Designing a small binder for the ribonuclease P protein

Let us begin with a phenylalanine. It sat on a helix of our target, the ribonuclease P protein component from a Deltaproteobacteria bacterium, an aromatic ring with arginines for neighbours. Facing it was a 68-residue minibinder with three helices. Every structure and outcome here was computed, and none was measured.

The target sequence was: MASHDGLKCRKTLGKRERIHLERDFRRIFREGKRVHTAFFTVVLCPNSLGFRRVAVVVPKKVGKAVKRNRIKRLIREFFRLNKCRLKPSTDYIFVGHRGAEGLGYRQLEEILGVLFER

The starting binder was: QNKLEEVKEKFLEKIEEEYDEEEVKEAKKFFNKRIDTAKELLKSGMSVEVVVEYLETMFHLYLDEQDQ

The two are predicted to dock like this:
């Protein structure tokens, strides 16, 4: 039974759900659409995999490594917990911007909630 | 063509706004290793702006991997 279109959303994040190939990044930037928010840019691109994938980029200008790693964890948590509310069969690249280091999870979820379907 | 030089110029300008001299030096090396990729992307029809956006993102990921 394939769970990618399934009856239940699994709130996990496995290695297959992460974007790591440069070829995939090139395709996503070439064909994807951009959603700009207060502290994030999200590039979205349909894929043919039947499941969602994610990459998270937080540039050094946002803060020190500890703060950047925290932001990355919050974004991955957002994705993991909410992926069934996101457009299916789609690749997501989250790019953090200056100011994101001050966000808590609930604020981040509110901001990124613009990505929710319906 | 002029588009490759435009990509280089815009990429480095954006990095110079965000990073120190040492990281800009790394960005120059990073770009030089990806000249063929940049040319290929331009020939495939990607705009200069999108190629720059791609290179910026890949450079941020590259630097992030070097931070422990």
């Amino acid at each position: 039974m394939a769970s990618h279109d399934g009856l239940k959303c699994r709130k996990t994040l496995g290695k297959r759900e992460r974007i790591h190939l440069e070829r995939d990044f090139r395709r996503i930037f070439r064909e994807g659409k951009r959603v700009h928010t207060a502290f994030f840019t999200v590039v979205l691109c349909p894929n043919s995999l039947g499941f969602r994938r994610v990459a998270v980029v937080v540039p050094k200008k946002v803060g020190k490594a500890v703060k950047r790693n925290r932001i990355k964890r919050l974004i991955r948590e957002f994705f993991r917990l909410n992926k069934c509310r996101l457009k299916p069969s789609t690749d997501y690249i989250f790019v953090g911007h200056r100011g994101a280091e001050g966000l808590g999870y609930r604020q981040l979820e509110e901001i990124l909630g613009v990505l929710f379907e319906r | 063509q002029n588009k490759l030089e435009e990509v280089k110029e815009k990429f480095l300008e954006k990095i110079e706004e965000e990073y120190d001299e040492e990281e800009v030096k790394e960005a120059k090396k990073f770009f030089n290793k990806r000249i063929d990729t940049a040319k290929e992307l331009l020939k495939s029809g990607m705009s200069v702006e999108v190629v720059v956006e791609y290179l910026e993102t890949m450079f941020h990921l590259y630097l992030d991997e070097q931070d422990q």

That phenylalanine was the target's F29. With F25 and V57 it formed a nonpolar patch, bordered by the acidic E22 and by basic residues including R34, K60 and K61. The binder laid its third helix across this patch. Each mutant was made from, and compared with, the best design so far, which I will call the reference.

The first mutant combined M58V and L63Y in helix 3. M58 had rested against the target's E22 and F25, while L63 only grazed its K60. Following these mutations, the complex showed impaired predicted binding. The valine kept methionine's partners, the tyrosine found no lasting contact, and binder T57 lost touch with target V57. A short, branched side chain may have fitted position 58 poorly, but either mutation could have been responsible.

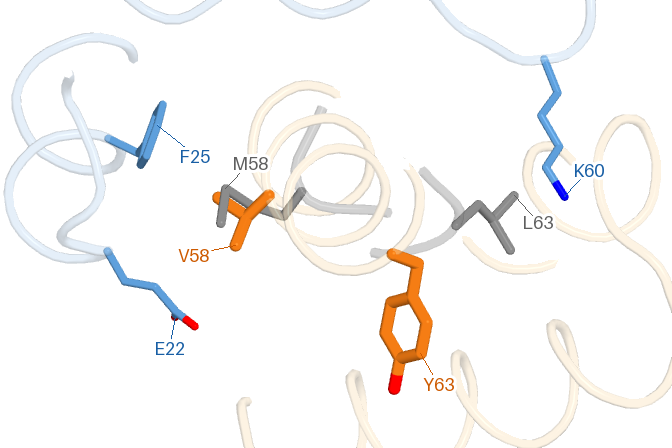
M58V and L63Y are shown near target E22, F25 and K60, with old side chains gray, new ones orange and target residues blue. The close-ups each come from a single predicted structure, whose polar contacts are dashed; only those that persist from model to model count as bonds in the text.

Next came E23Q and M58E. E23, in helix 2, had formed a salt bridge with target K60, and M58 had lain against target E22 and F25. This sequence was predicted to bind far more loosely. It could not be placed reliably on the target, so its contacts were unknown. Plausibly, removing a charge pair and setting an acid beside E22 were both unfavorable.

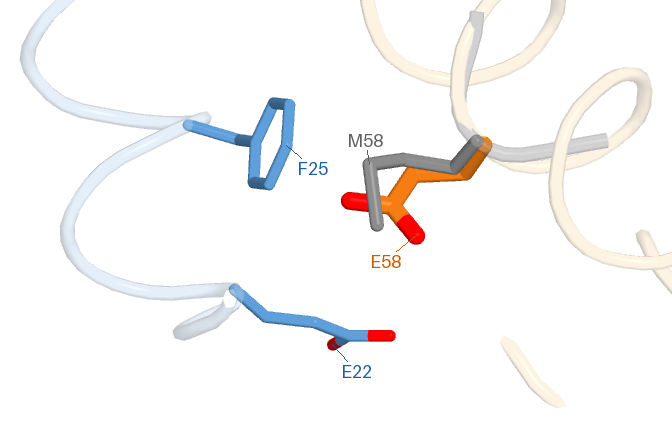
M58E is shown beside target E22 and F25, with the mutant laid onto the earlier design's pose.

E53N and Y54T changed neighbours in helix 3. E53 had touched target F29 and paired with target R34, while Y54 had spanned the target's F25, R26 and F29. The computed effect on binding was strongly negative. No trustworthy arrangement of the complex emerged, so I can only infer that giving up a charge and a broad ring together left too little to hold the target's helix.

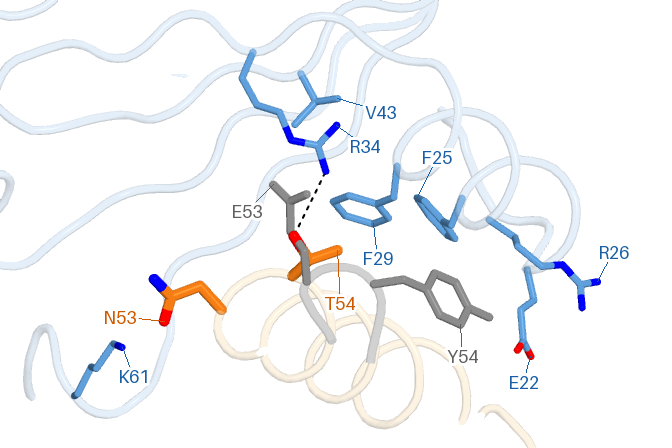
Y54T and E53N are shown with target residues including F25, R26, F29 and R34.

Now take E23D, which shortened the acid paired with target K60, and T57V, at a helix 3 threonine lying against target F29 and V57. Predicted binding improved, and this mutant became the reference. Both new residues kept the old partners. Valine has a methyl where threonine has a hydroxyl, which may have suited the nonpolar patch, although the two mutations were not tested separately.

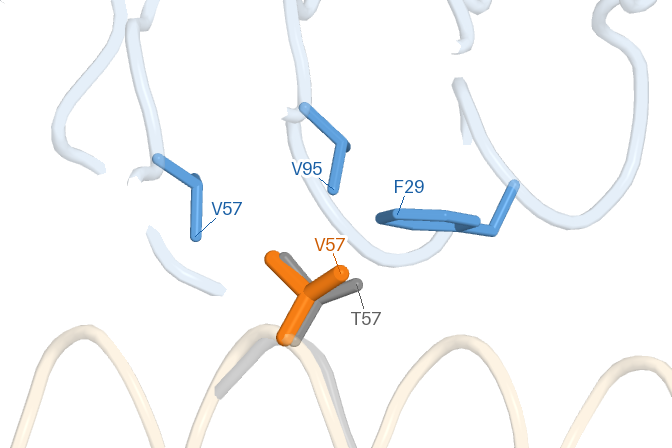
T57V is shown with target F29, V57 and V95.

E9S arrived with H60Q. E9, in helix 1, had no regular contact with the target, whereas H60, in helix 3, had leaned on target V57 and P59. Following these mutations, the modelled complex showed improved binding, and both were carried forward. Q60 touched target V57, V58 and P59 and hydrogen-bonded to the backbone of K60. Elsewhere, binder Y54 gained a hydrogen bond to target E22, and binder D64 lost its salt bridge to target R68. A flexible amide may have matched the loop's backbone better, though a contribution from E9S could not be excluded.

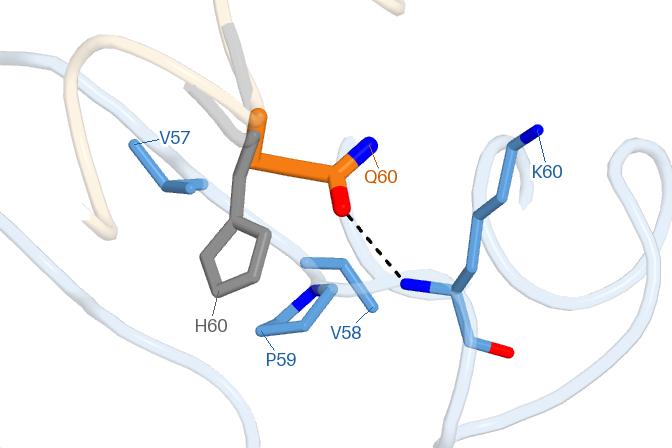
H60Q is shown with target V57, V58, P59 and K60.

Then came E18D and Y54F. E18, in helix 1, had lain against target K61 and paired with its charge. Y54 had covered target F25, R26 and F29 while hydrogen-bonding to E22. The sequence was predicted to bind about as tightly as the reference, which stayed in place. F54 kept the ring contacts and still touched E22, and D18 stayed beside K61 but paired with target R98. The bridge from binder D64 to target R68 also returned. The ring at 54 probably mattered more than its hydroxyl.

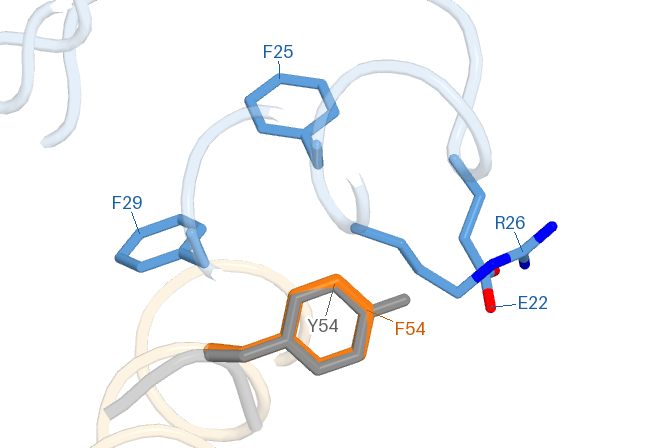
Y54F is shown with target E22, F25, R26 and F29.

D23Q and L61G replaced the acid paired with target K60 and a helix 3 leucine nestled against target F25 and V57. Their predicted effect on binding was sharply negative. Q23 merely brushed K60, G61 held no lasting contact, and binder E18 lost its salt bridge to target K61. Glycine leaves a gap and tends to destabilize helices, which may have compounded the loss of the charge pairs.

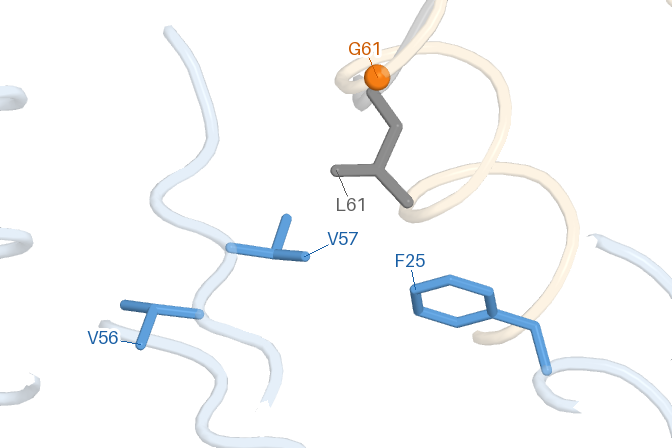
L61G is shown with target F25, V56 and V57.

Consider E18R with L41V. E18 had paired with target K61, and L41, in helix 2, had rested on target R26. Predicted binding deteriorated greatly against the reference. The binder's position was too uncertain to read contacts from. Arginine may have been repelled by the basic surface, or valine may have been too short to replace leucine.

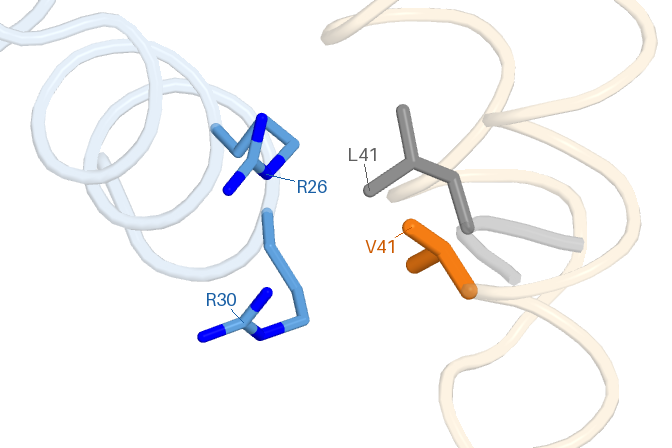
L41V is shown near target R26 and R30, with the mutant laid onto the earlier design's pose.

V50D and L61F both fell in helix 3, where V50 had touched target F29 and L61 had touched target F25 and V57. Following these mutations, the complex showed improved predicted binding, and the mutant became the reference. F61 kept leucine's partners and also reached target H20, while D50 only skimmed target R34. Binder L41 now met target R30, and binder V57 met target V95. The larger ring plausibly filled the patch more completely, but the gain belonged to the pair.

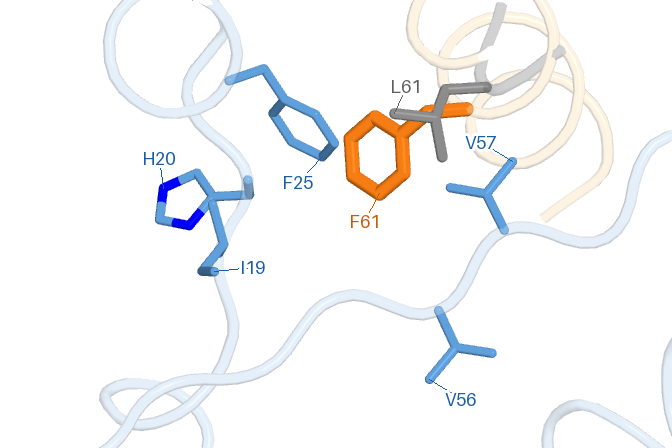
L61F is shown with target I19, H20, F25, V56 and V57.

E18D then reappeared, with E49N. In this reference E18 simply lay against target K61, and E49, in helix 3, had no persistent partner on the target. The sequence was expected to bind with much the same tightness, and it was not kept. D18 again touched K61 and paired with target R98, and binder Y19 gained a hydrogen bond to the backbone of target K60. These extra contacts brought no evident benefit.

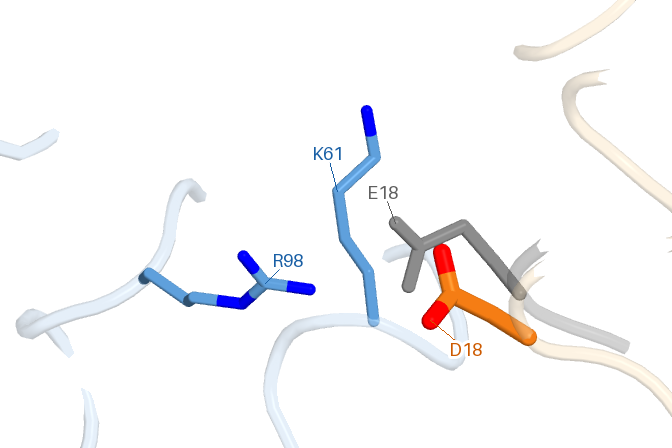
E18D is shown with target K61 and R98.

D23E and E56L altered two acids: D23 had paired with target K60, and E56, in helix 3, with target K61. The computed effect on binding was roughly neutral, so the reference stood. E23 kept the bridge and lay along K60, which also gained binder D20 as a partner, while L56 made no stable contact. Either the bridge from position 56 was dispensable, or the gains around K60 offset its loss.

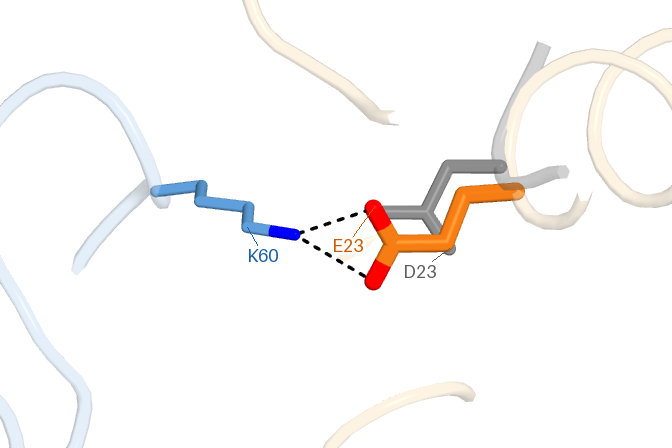
D23E is shown with target K60.

Another mutant joined K8R to E53A. K8, in helix 1, had made no sustained contact, while E53 had touched target F29 and paired with target R34. Predicted binding fell far below that of the reference. R8 likewise found no partner, and A53 lost the salt bridge and scarcely reached F29. The contacts pointed to the missing glutamate as the likelier cause, although E53A was never tried alone.

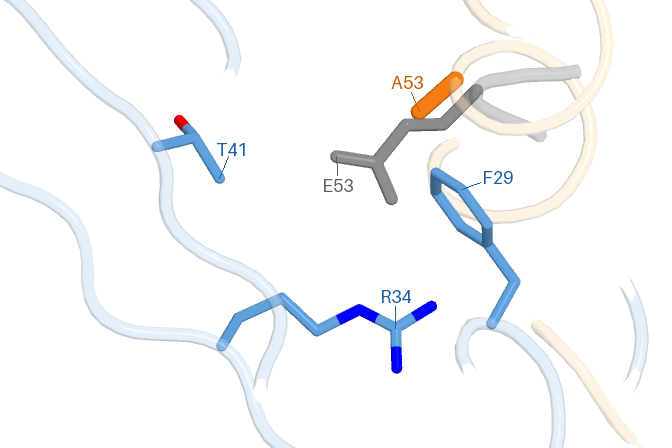
E53A is shown with target F29, R34 and T41.

E53G and F61N replaced that same glutamate, beside target F29 and R34, and the ring that met target H20, F25 and V57. Following these mutations, the modelled complex showed severely impaired binding. G53 hardly met F29, and N61 only grazed F25 and V57. Binder D50 took up a salt bridge with target R34, but this apparently could not make up for small or polar residues over the nonpolar patch.

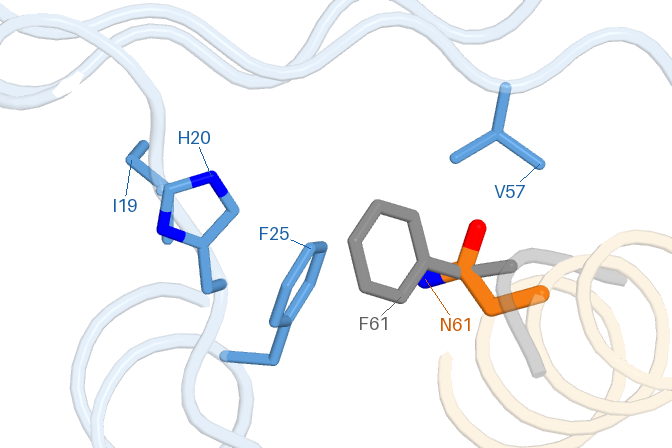
F61N is shown with target I19, H20, F25 and V57.

D23E was also tried with V51I. D23 had paired with target K60, and V51, in helix 3, had no regular target contact. This sequence was predicted to bind about as tightly as the reference and was set aside. I51 stayed out of the interface, while K60 paired with binder E23 and D20 and accepted or donated a backbone hydrogen bond with binder Y19. Either acid seemed adequate at position 23.

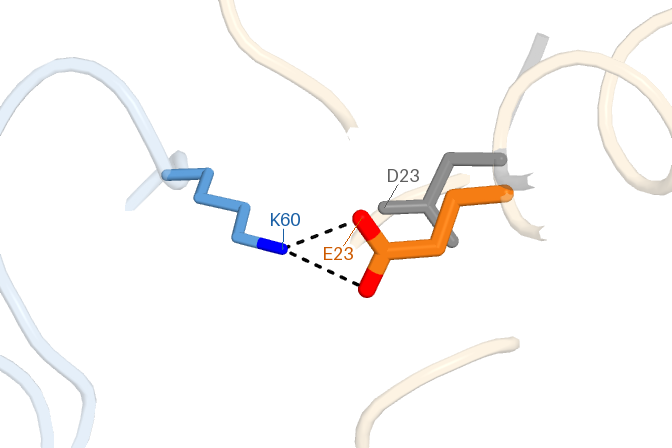
D23E is shown beside target K60.

D23E came with E65K as well, changing the partner of target K60 and a helix 3 glutamate that had no lasting contact. The predicted effect on binding was about neutral, and neither mutation was retained. E23 again lay along K60 and paired with it, and K65 just brushed target H20. The charge reversal was probably tolerated because it sat at the fringe of the site.

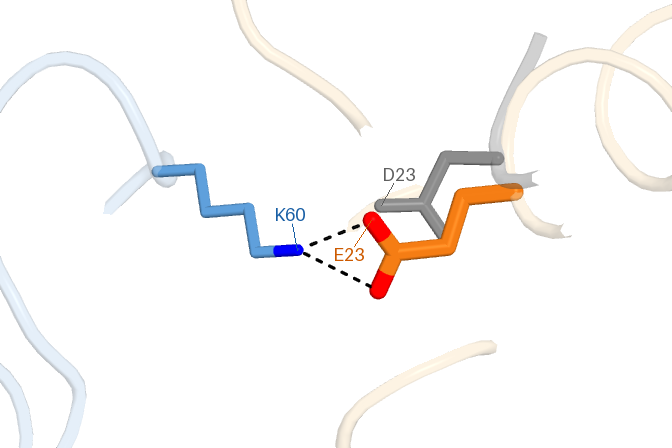
The close-up shows D23E and target K60.

Now consider E18Q and M58R. E18 had rested on target K61, and M58 on target E22 and F25. Predicted binding held about steady, leaving the reference unchanged. Q18 still touched K61, while R58 kept both of methionine's contacts and added a salt bridge to E22. Arginine's long stem may have stood in for methionine where valine could not, and its charge complemented E22 where glutamate's would have clashed.

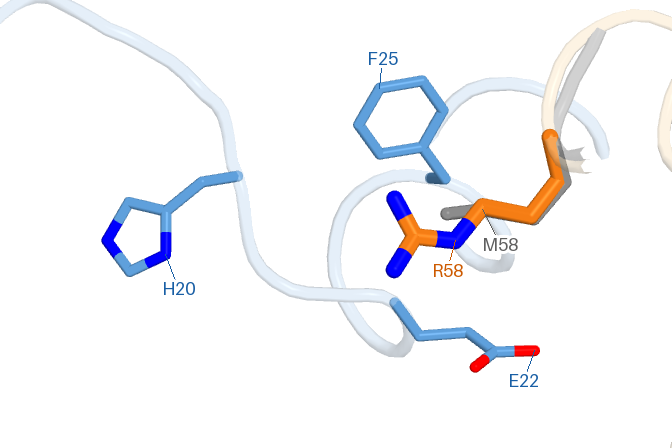
M58R is shown with target H20, E22 and F25.

The best design therefore carried E9S, E23D, V50D, T57V, H60Q and L61F. It was predicted to bind far better than the start, and its interface was modelled with confidence.

Its sequence was: QNKLEEVKSKFLEKIEEEYDEEDVKEAKKFFNKRIDTAKELLKSGMSVEDVVEYLEVMFQFYLDEQDQ

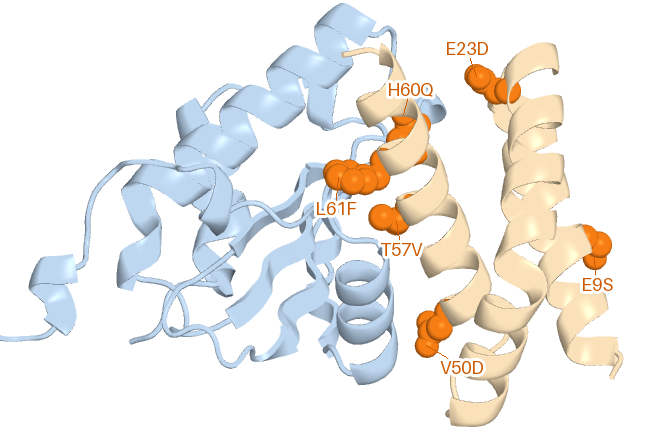
The whole final complex is shown with the target pale blue, the binder pale orange and the side chains that differ from the start as orange spheres.

So what did this target want? The predictions favored a helix that covered its F25, F29 and V57 with nonpolar side chains: an aromatic ring at binder position 54, valine at 57, a long residue such as methionine or arginine at 58, and phenylalanine at 61. Around that core, they favored glutamate at 53 to reach target R34, glutamine at 60 to meet the backbone of target K60, and either acid at 23 to pair with that lysine's charge.

Because the mutations came in pairs, these single-position preferences remained inferences. With that caution, the predictions argued against shrinking binder positions 41, 53, 54, 58 or 61, removing the charge at 23, placing an acid at 58, or placing a positive charge at 18. Extra salt bridges at the rim brought little predicted gain, and the favored designs kept the nonpolar patch well covered.